Substitutions in a nanobody designed against an SCP2 domain-containing protein

The target was an SCP2 domain-containing protein from Alphaproteobacteria.

Target sequence: MTLQELADRITTNLQNKDVAEGLIDLHLTDMGHVHVDLTKKTAKAADAGLQGPNSYVEISSDNLKKIRDGQLHPAMALMTRKIKVRGDLELVGQVAKLMKS

Starting nanobody, numbered sequentially along the chain: QVQLQESGGGLVQAGGSLRLSCAASRSISNLIMMNWYRQPPGMQRELVATILNSGETVYADSVKGRFTISRDRARNTVYLQMNSLKPEDTGVYYCNAFVADRARGEYVEYWGQGTQVTVSS

Here is the predicted structure of the unmutated complex.
């Protein structure tokens, strides 16, 4: 899966959902960034990090796949240091829930 | 600062039950989740169960269906009900609180002292 395909999936999953507003910088350590705008309900692949995000998430593409496949719960990933989060954790949790459904 | 104190450990025969308690010294502002870990003899500490501030629960595969984590917010206490205990459940059980430091955009962990659980065959 490419970064743009991931971004497109996030954009699709955001539609018709009641989520908090905010900006997330999703950094796939082996691939690059996805800029998630919860206010506009869009996500875009990018080479560089987002300036001034409400949340920053750092994860490998392999661990993200495990989370999406249900092999790794996000809370367990956080407590075992497979994911790094800065900023508003509840904002990230809302998106993580949408990715699982 | 928050202090966590575990209790309820002990010696039990295989197939038996124990209920662990983790009392916090005060209510915990900005709580993200409470966790139970265990350290089996000669092994590294491993995550057993998590309860998020929302009430959602997550379990290690080895304990699913046998263990239940729950929280009494009024008493600032988290429980681990352990049923159908096996010798491999033997270890020191630790309570952990994962808390947001919103002013710094960071996280803080609080740990209890641990309580011994021994399951005999």

All structures and binding effects described here were computed, and none was measured.

1. The first step changed the binder's Tyr107, in CDR3, to Phe. The tyrosine had only grazed target Val85. The variant scored level with the starting design, which remained the template. Phe107 lay against target Leu78, Val85 and Leu89, while binder Ile32 lost contact with Leu89, so gain and loss may have cancelled.

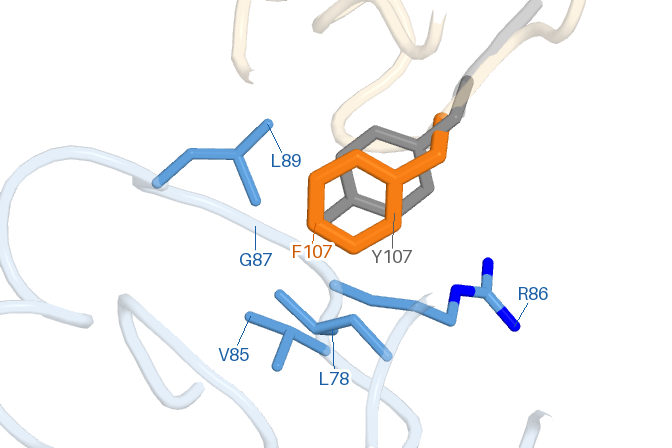
Tyr107 to Phe, with the old side chain in gray, the new one in orange and target Leu78, Val85, Arg86, Gly87 and Leu89 in blue. Each close-up shows one of several predicted models, with close polar atoms joined by dashes; some don't hold up in repeat predictions, and the text doesn't count them.

2. Met33 in CDR1, which rested against target Ala75 and Met79, was changed to Ile. The result was a poorer predicted binder and was set aside. It could not be placed reliably on the target, so no contacts were available to explain the decline.

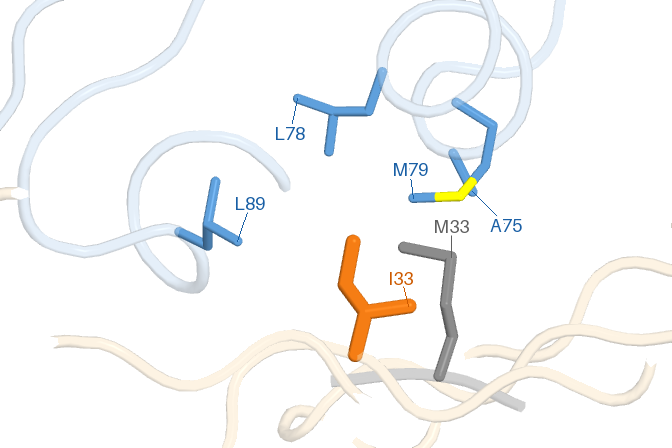
Met33 to Ile, with target Ala75, Leu78, Met79 and Leu89.

3. The neighboring binder residue, Ile32, touched target Leu89 and was changed to Val. The predicted effect was positive, and this variant became the template. Val32 kept the same contact with one carbon fewer. The shorter side chain may have fitted more easily, although the contacts did not show why.

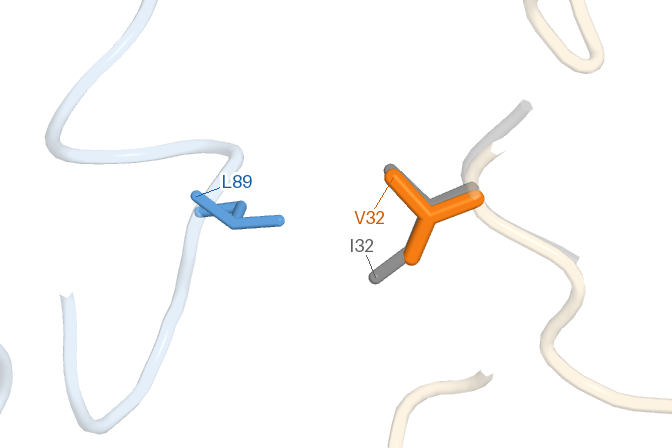
Ile32 to Val, beside target Leu89.

4. Changing binder Met33 to Gly removed the side chain that had met target Ala75 and Met79. This design scored far above the template and replaced it. Gly33 only brushed Met79, and the nanobody shifted, bringing its Val32, Thr50 and Leu52 against target Met79, Met76 and His73, respectively. Binder Asn35 left Met79, Leu47 left Met76, and Tyr37 lost a hydrogen bond to the Met79 backbone. Removing the bulk probably allowed a better overall seating on the target helix.

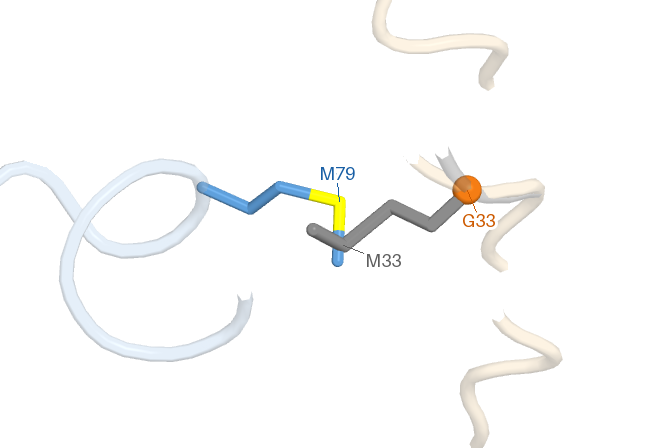
Met33 to Gly near target Met79, with the old binder laid onto the new pose.

5. This step combined Ser29 to Phe in CDR1 with Val58 to Leu in CDR2. Ser29 had no consistent partner, whereas Val58 touched target Met76. Predicted binding was essentially unchanged, and neither substitution was kept. Phe29 likewise found no lasting contact and Leu58 stayed on Met76, so the added hydrophobic bulk apparently reached nothing new.

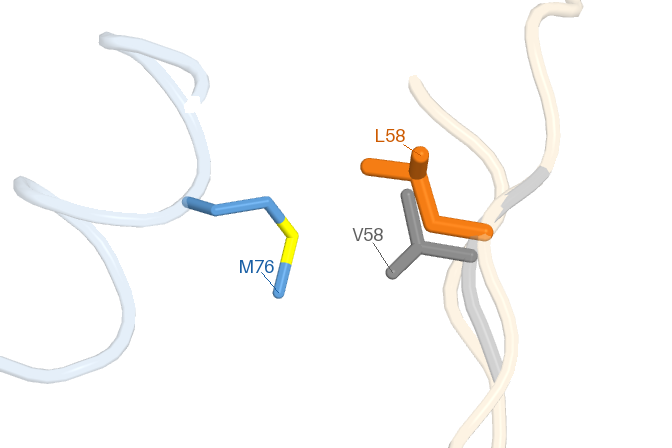
Val58 to Leu, beside target Met76.

6. Two CDR2 residues that both touched target Met76 were changed together, Thr50 to Ser and Val58 to Ile. The pair was computed to be favorable and was carried forward. Both retained Met76, and Ile58 also reached target His73. Binder Asn35 and Leu47 regained their contacts with target Met79 and Met76, respectively. A closer fit around these methionines was a plausible cause, but neither substitution could be credited alone.

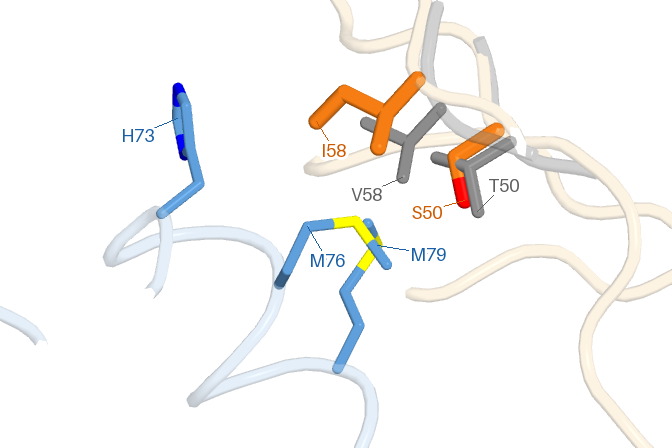
Thr50 to Ser and Val58 to Ile, with target His73, Met76 and Met79.

7. Leu52 in CDR2, which lay against target His73 and Ala75, was shortened to Val. The variant scored below the template and was dropped. Val52 kept both partners and added target Met76, and binder Glu56 leaned against His73. However, binder Asn35 lost Met79 and Ile58 lost His73, suggesting that a side chain branched near the backbone disturbed the surrounding fit.

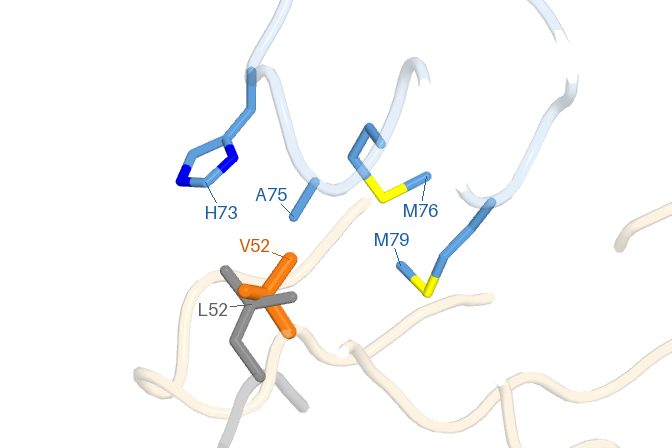
Leu52 to Val, with target His73, Ala75, Met76 and Met79.

8. The same binder residue, Leu52, still on target His73 and Ala75, was next changed to Ile. The predicted effect was negative, so leucine stayed. Ile52 added target Met76 and binder Val32 reached Ala75, but binder Leu47 lost Met76, Ile58 lost His73, and Glu56 lost its hydrogen bond to His73. Since isoleucine matches leucine in size but branches like valine, shape seemed the likely problem.

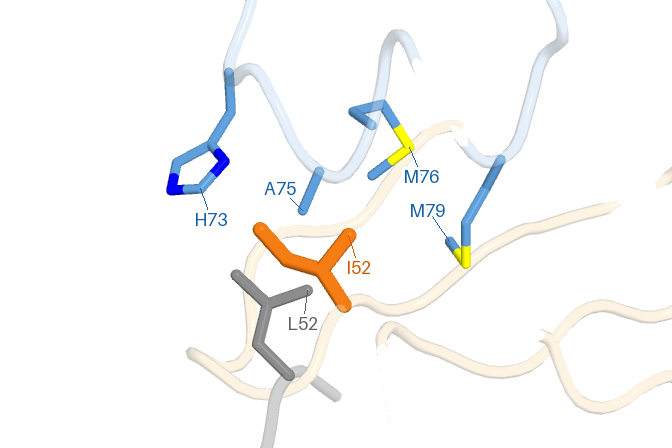
Leu52 to Ile, with target His73, Ala75, Met76 and Met79.

9. In CDR3, Gly105 to Glu was paired with Tyr107 to Asn. Gly105 had formed a backbone-to-backbone hydrogen bond with target Gly87, and in this template Tyr107 covered target Leu78, Val85 and Leu89. The variant was a far poorer predicted binder and was discarded. Glu105 made no stable contact, and Asn107 merely skimmed Leu78. Losing either the hydrogen bond or the hydrophobic cover could have been responsible.

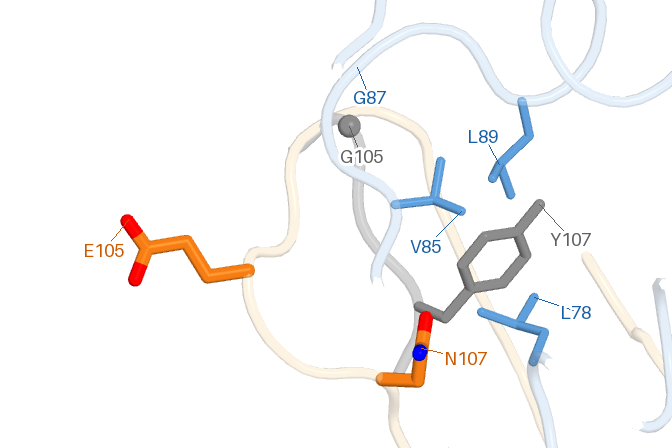
Gly105 to Glu and Tyr107 to Asn, with target Leu78, Val85, Gly87 and Leu89.

10. Asp101 in CDR3, in marginal contact with target Leu89, was changed to Tyr. The substitution was computed to be strongly unfavorable and was not retained. Tyr101 remained just as peripheral, while binder Val32 gained target Ala75, and binder Arg102 settled against Leu89 and formed a backbone hydrogen bond with it. These added contacts did not explain the outcome.

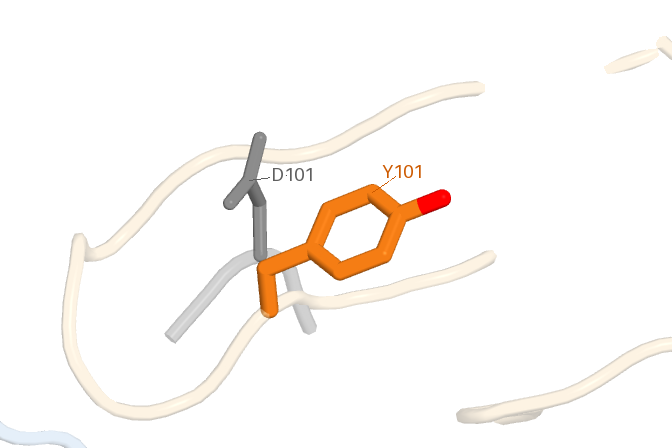
Asp101 to Tyr, with no target residue near enough to be drawn.

11. Glu106 in CDR3, which lightly touched target Val85 and Leu89, was changed to Asp. The predicted effect was neutral, and the template stood. Asp106 made similarly faint contacts with those residues and with target Arg86, as might be expected when a peripheral side chain is shortened without changing its charge.

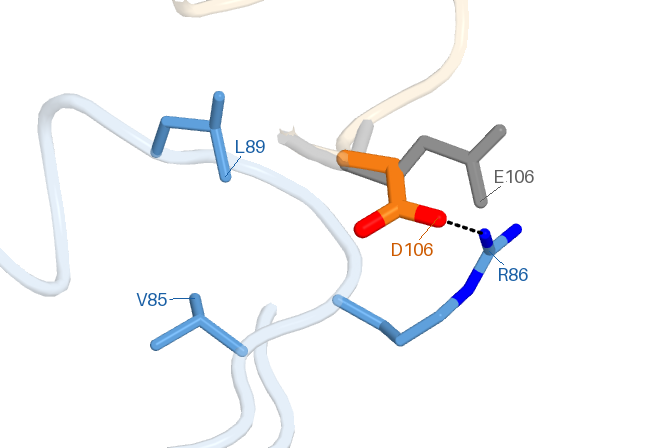
Glu106 to Asp, with target Val85, Arg86 and Leu89.

12. Binder Asp101, at the fringe of target Leu89, was changed to Trp. The design scored far below the template and was set aside. Trp101 hardly engaged Leu89, and binder Tyr107 lost target Val85 and Leu89. Together with the tyrosine result, this suggested that aspartate supported a CDR3 conformation that large aromatic residues did not.

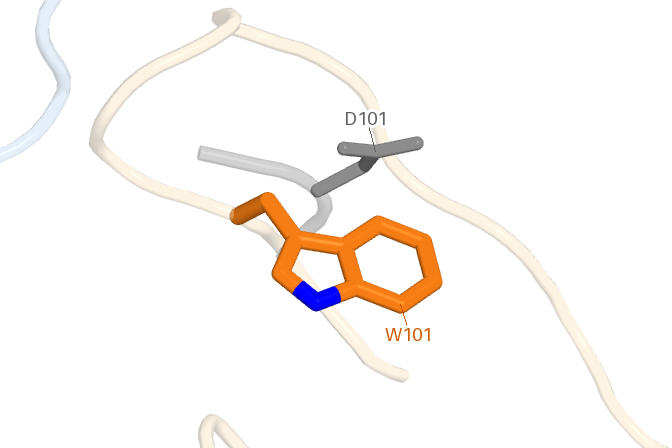
Asp101 to Trp, with no target residue close enough to appear.

13. This step joined Gly105 to Ile with Tyr107 to Trp, replacing the binder residues that bonded to target Gly87 and covered target Leu78, Val85 and Leu89. The predicted effect was strongly negative, and neither was kept. Trp107 preserved the hydrophobic contacts, but Ile105 lost the hydrogen bond and only grazed target Arg86 and Gly87. Binder Asn35 also left Met79. The contacts pointed toward position 105, although a cost from tryptophan could not be excluded.

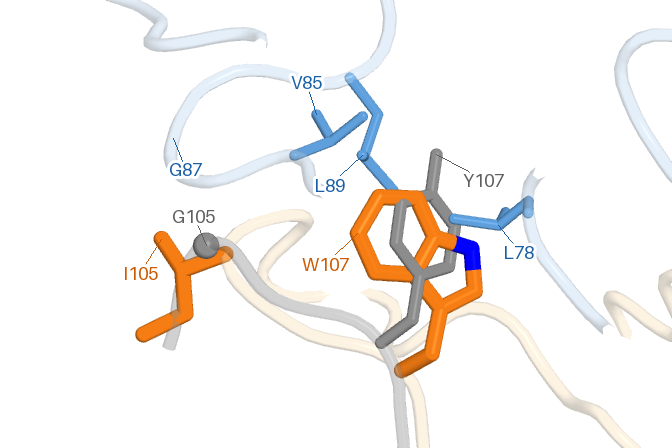
Gly105 to Ile and Tyr107 to Trp, with target Leu78, Val85, Gly87 and Leu89.

14. Binder Tyr107 alone was changed to Ser, removing the ring that lay across target Leu78, Val85 and Leu89. This gave a much poorer predicted binder, and tyrosine was retained. Ser107 had no persistent partner, and a new contact between binder Val32 and target Ala75 did not compensate. A small polar side chain probably left the hydrophobic patch uncovered.

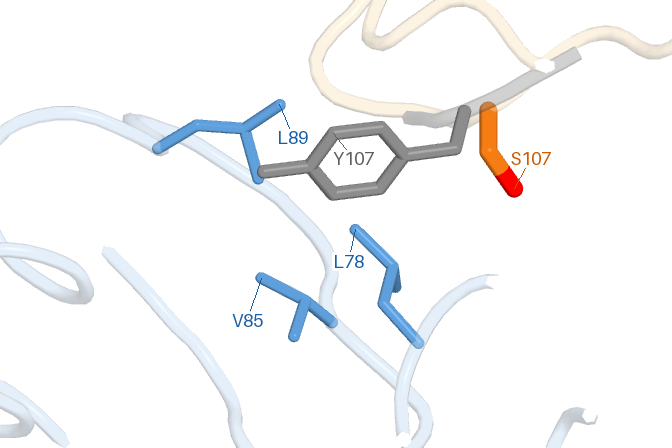
Tyr107 to Ser, with target Leu78, Val85 and Leu89.

15. Gly33 in CDR1, which scarcely reached target Met79, was changed to Gln. The substitution was computed to be highly unfavorable and was dropped. Gln33 and binder Tyr37 both pressed against Met79, but binder Val32 lost that contact, and Glu109 lost its salt bridge with target Arg81. Restoring a long side chain seemed to disrupt the seating that glycine had allowed.

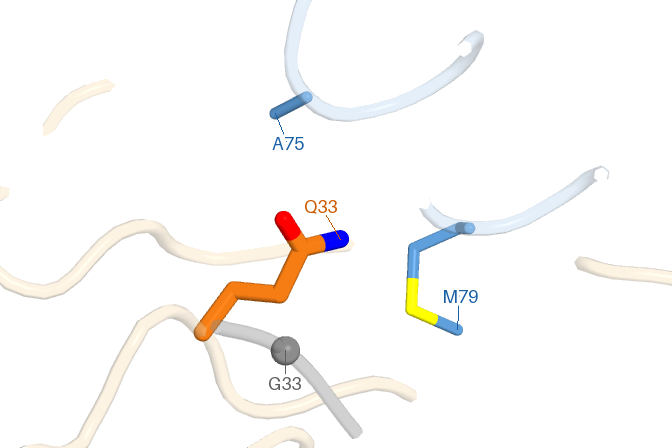
Gly33 to Gln, with target Ala75 and Met79.

16. Binder Gly105, the backbone partner of target Gly87, was changed to Ala. The variant scored far below the template, which was kept. Ala105 preserved the hydrogen bond and also nestled against Gly87, so lost contacts were not the explanation. The loop may have needed a backbone geometry or close approach available only to glycine, which would also fit the Glu and Ile variants.

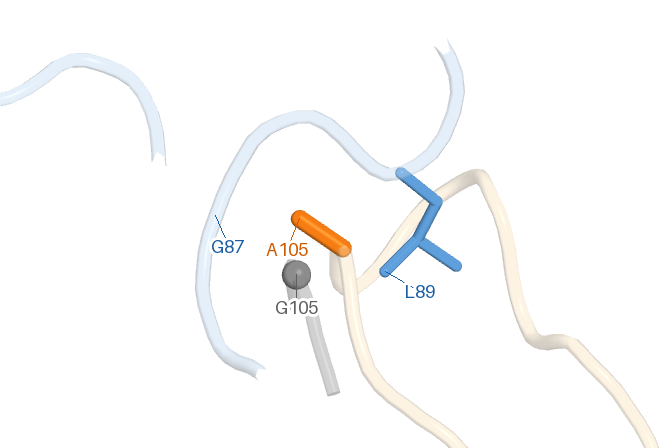
Gly105 to Ala, with target Gly87 and Leu89.

17. Leu52 to Lys in CDR2 was combined with Ala100 to Arg in CDR3. Leu52 had rested on target His73 and Ala75, while Ala100 had just brushed target Leu89. The predicted effect was large and negative, and the pair was discarded. No reliable binding arrangement emerged. Long, positively charged side chains may have suited these largely nonpolar sites poorly, but their separate effects were unknown.

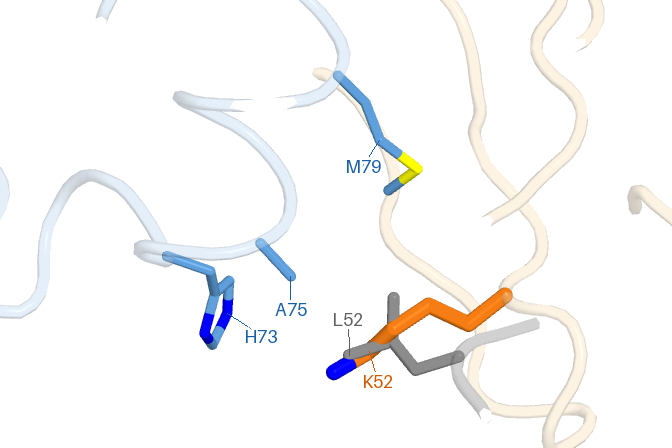
Leu52 to Lys, with target His73, Ala75 and Met79.

The best design was the template formed in step 6, carrying Ile32 to Val, Met33 to Gly, Thr50 to Ser and Val58 to Ile. It was a far better predicted binder than the starting nanobody, and its interface was modelled with moderate confidence.

Final sequence: QVQLQESGGGLVQAGGSLRLSCAASRSISNLVGMNWYRQPPGMQRELVASILNSGETIYADSVKGRFTISRDRARNTVYLQMNSLKPEDTGVYYCNAFVADRARGEYVEYWGQGTQVTVSS

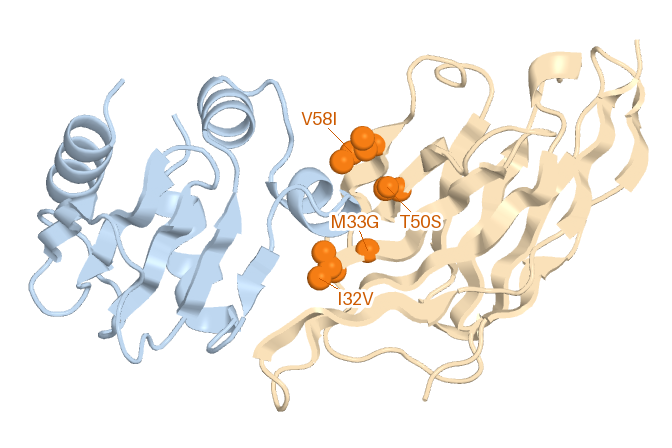
The final complex, with the target in pale blue, the binder in pale orange and the side chains that differ from the start as orange spheres.

Around target His73, Ala75, Met76 and Met79, the predictions favored a close fit built from modest side chains. In the binder, this meant Gly33 to leave room, Val32 and Asn35 against Met79, and Leu52 against His73 and Ala75. Framework Leu47 and the jointly introduced Ser50 and Ile58 gathered around Met76, while Glu56 hydrogen-bonded to His73.

In CDR3, the predictions favored an aromatic ring at position 107 over target Leu78, Val85 and Leu89, where Phe matched Tyr in the starting design, and glycine at 105 against the backbone of target Gly87. The model also placed binder Phe98 on target Leu78 and Met79, with salt bridges from binder Arg102 to target Glu90 and from binder Glu109 to target Arg81, although these positions were never varied. The binder changes to avoid, according to the predictions, were bulk at 33, branching near the backbone at 52, large aromatics in place of Asp101, even a methyl group at 105, and a small polar residue at 107.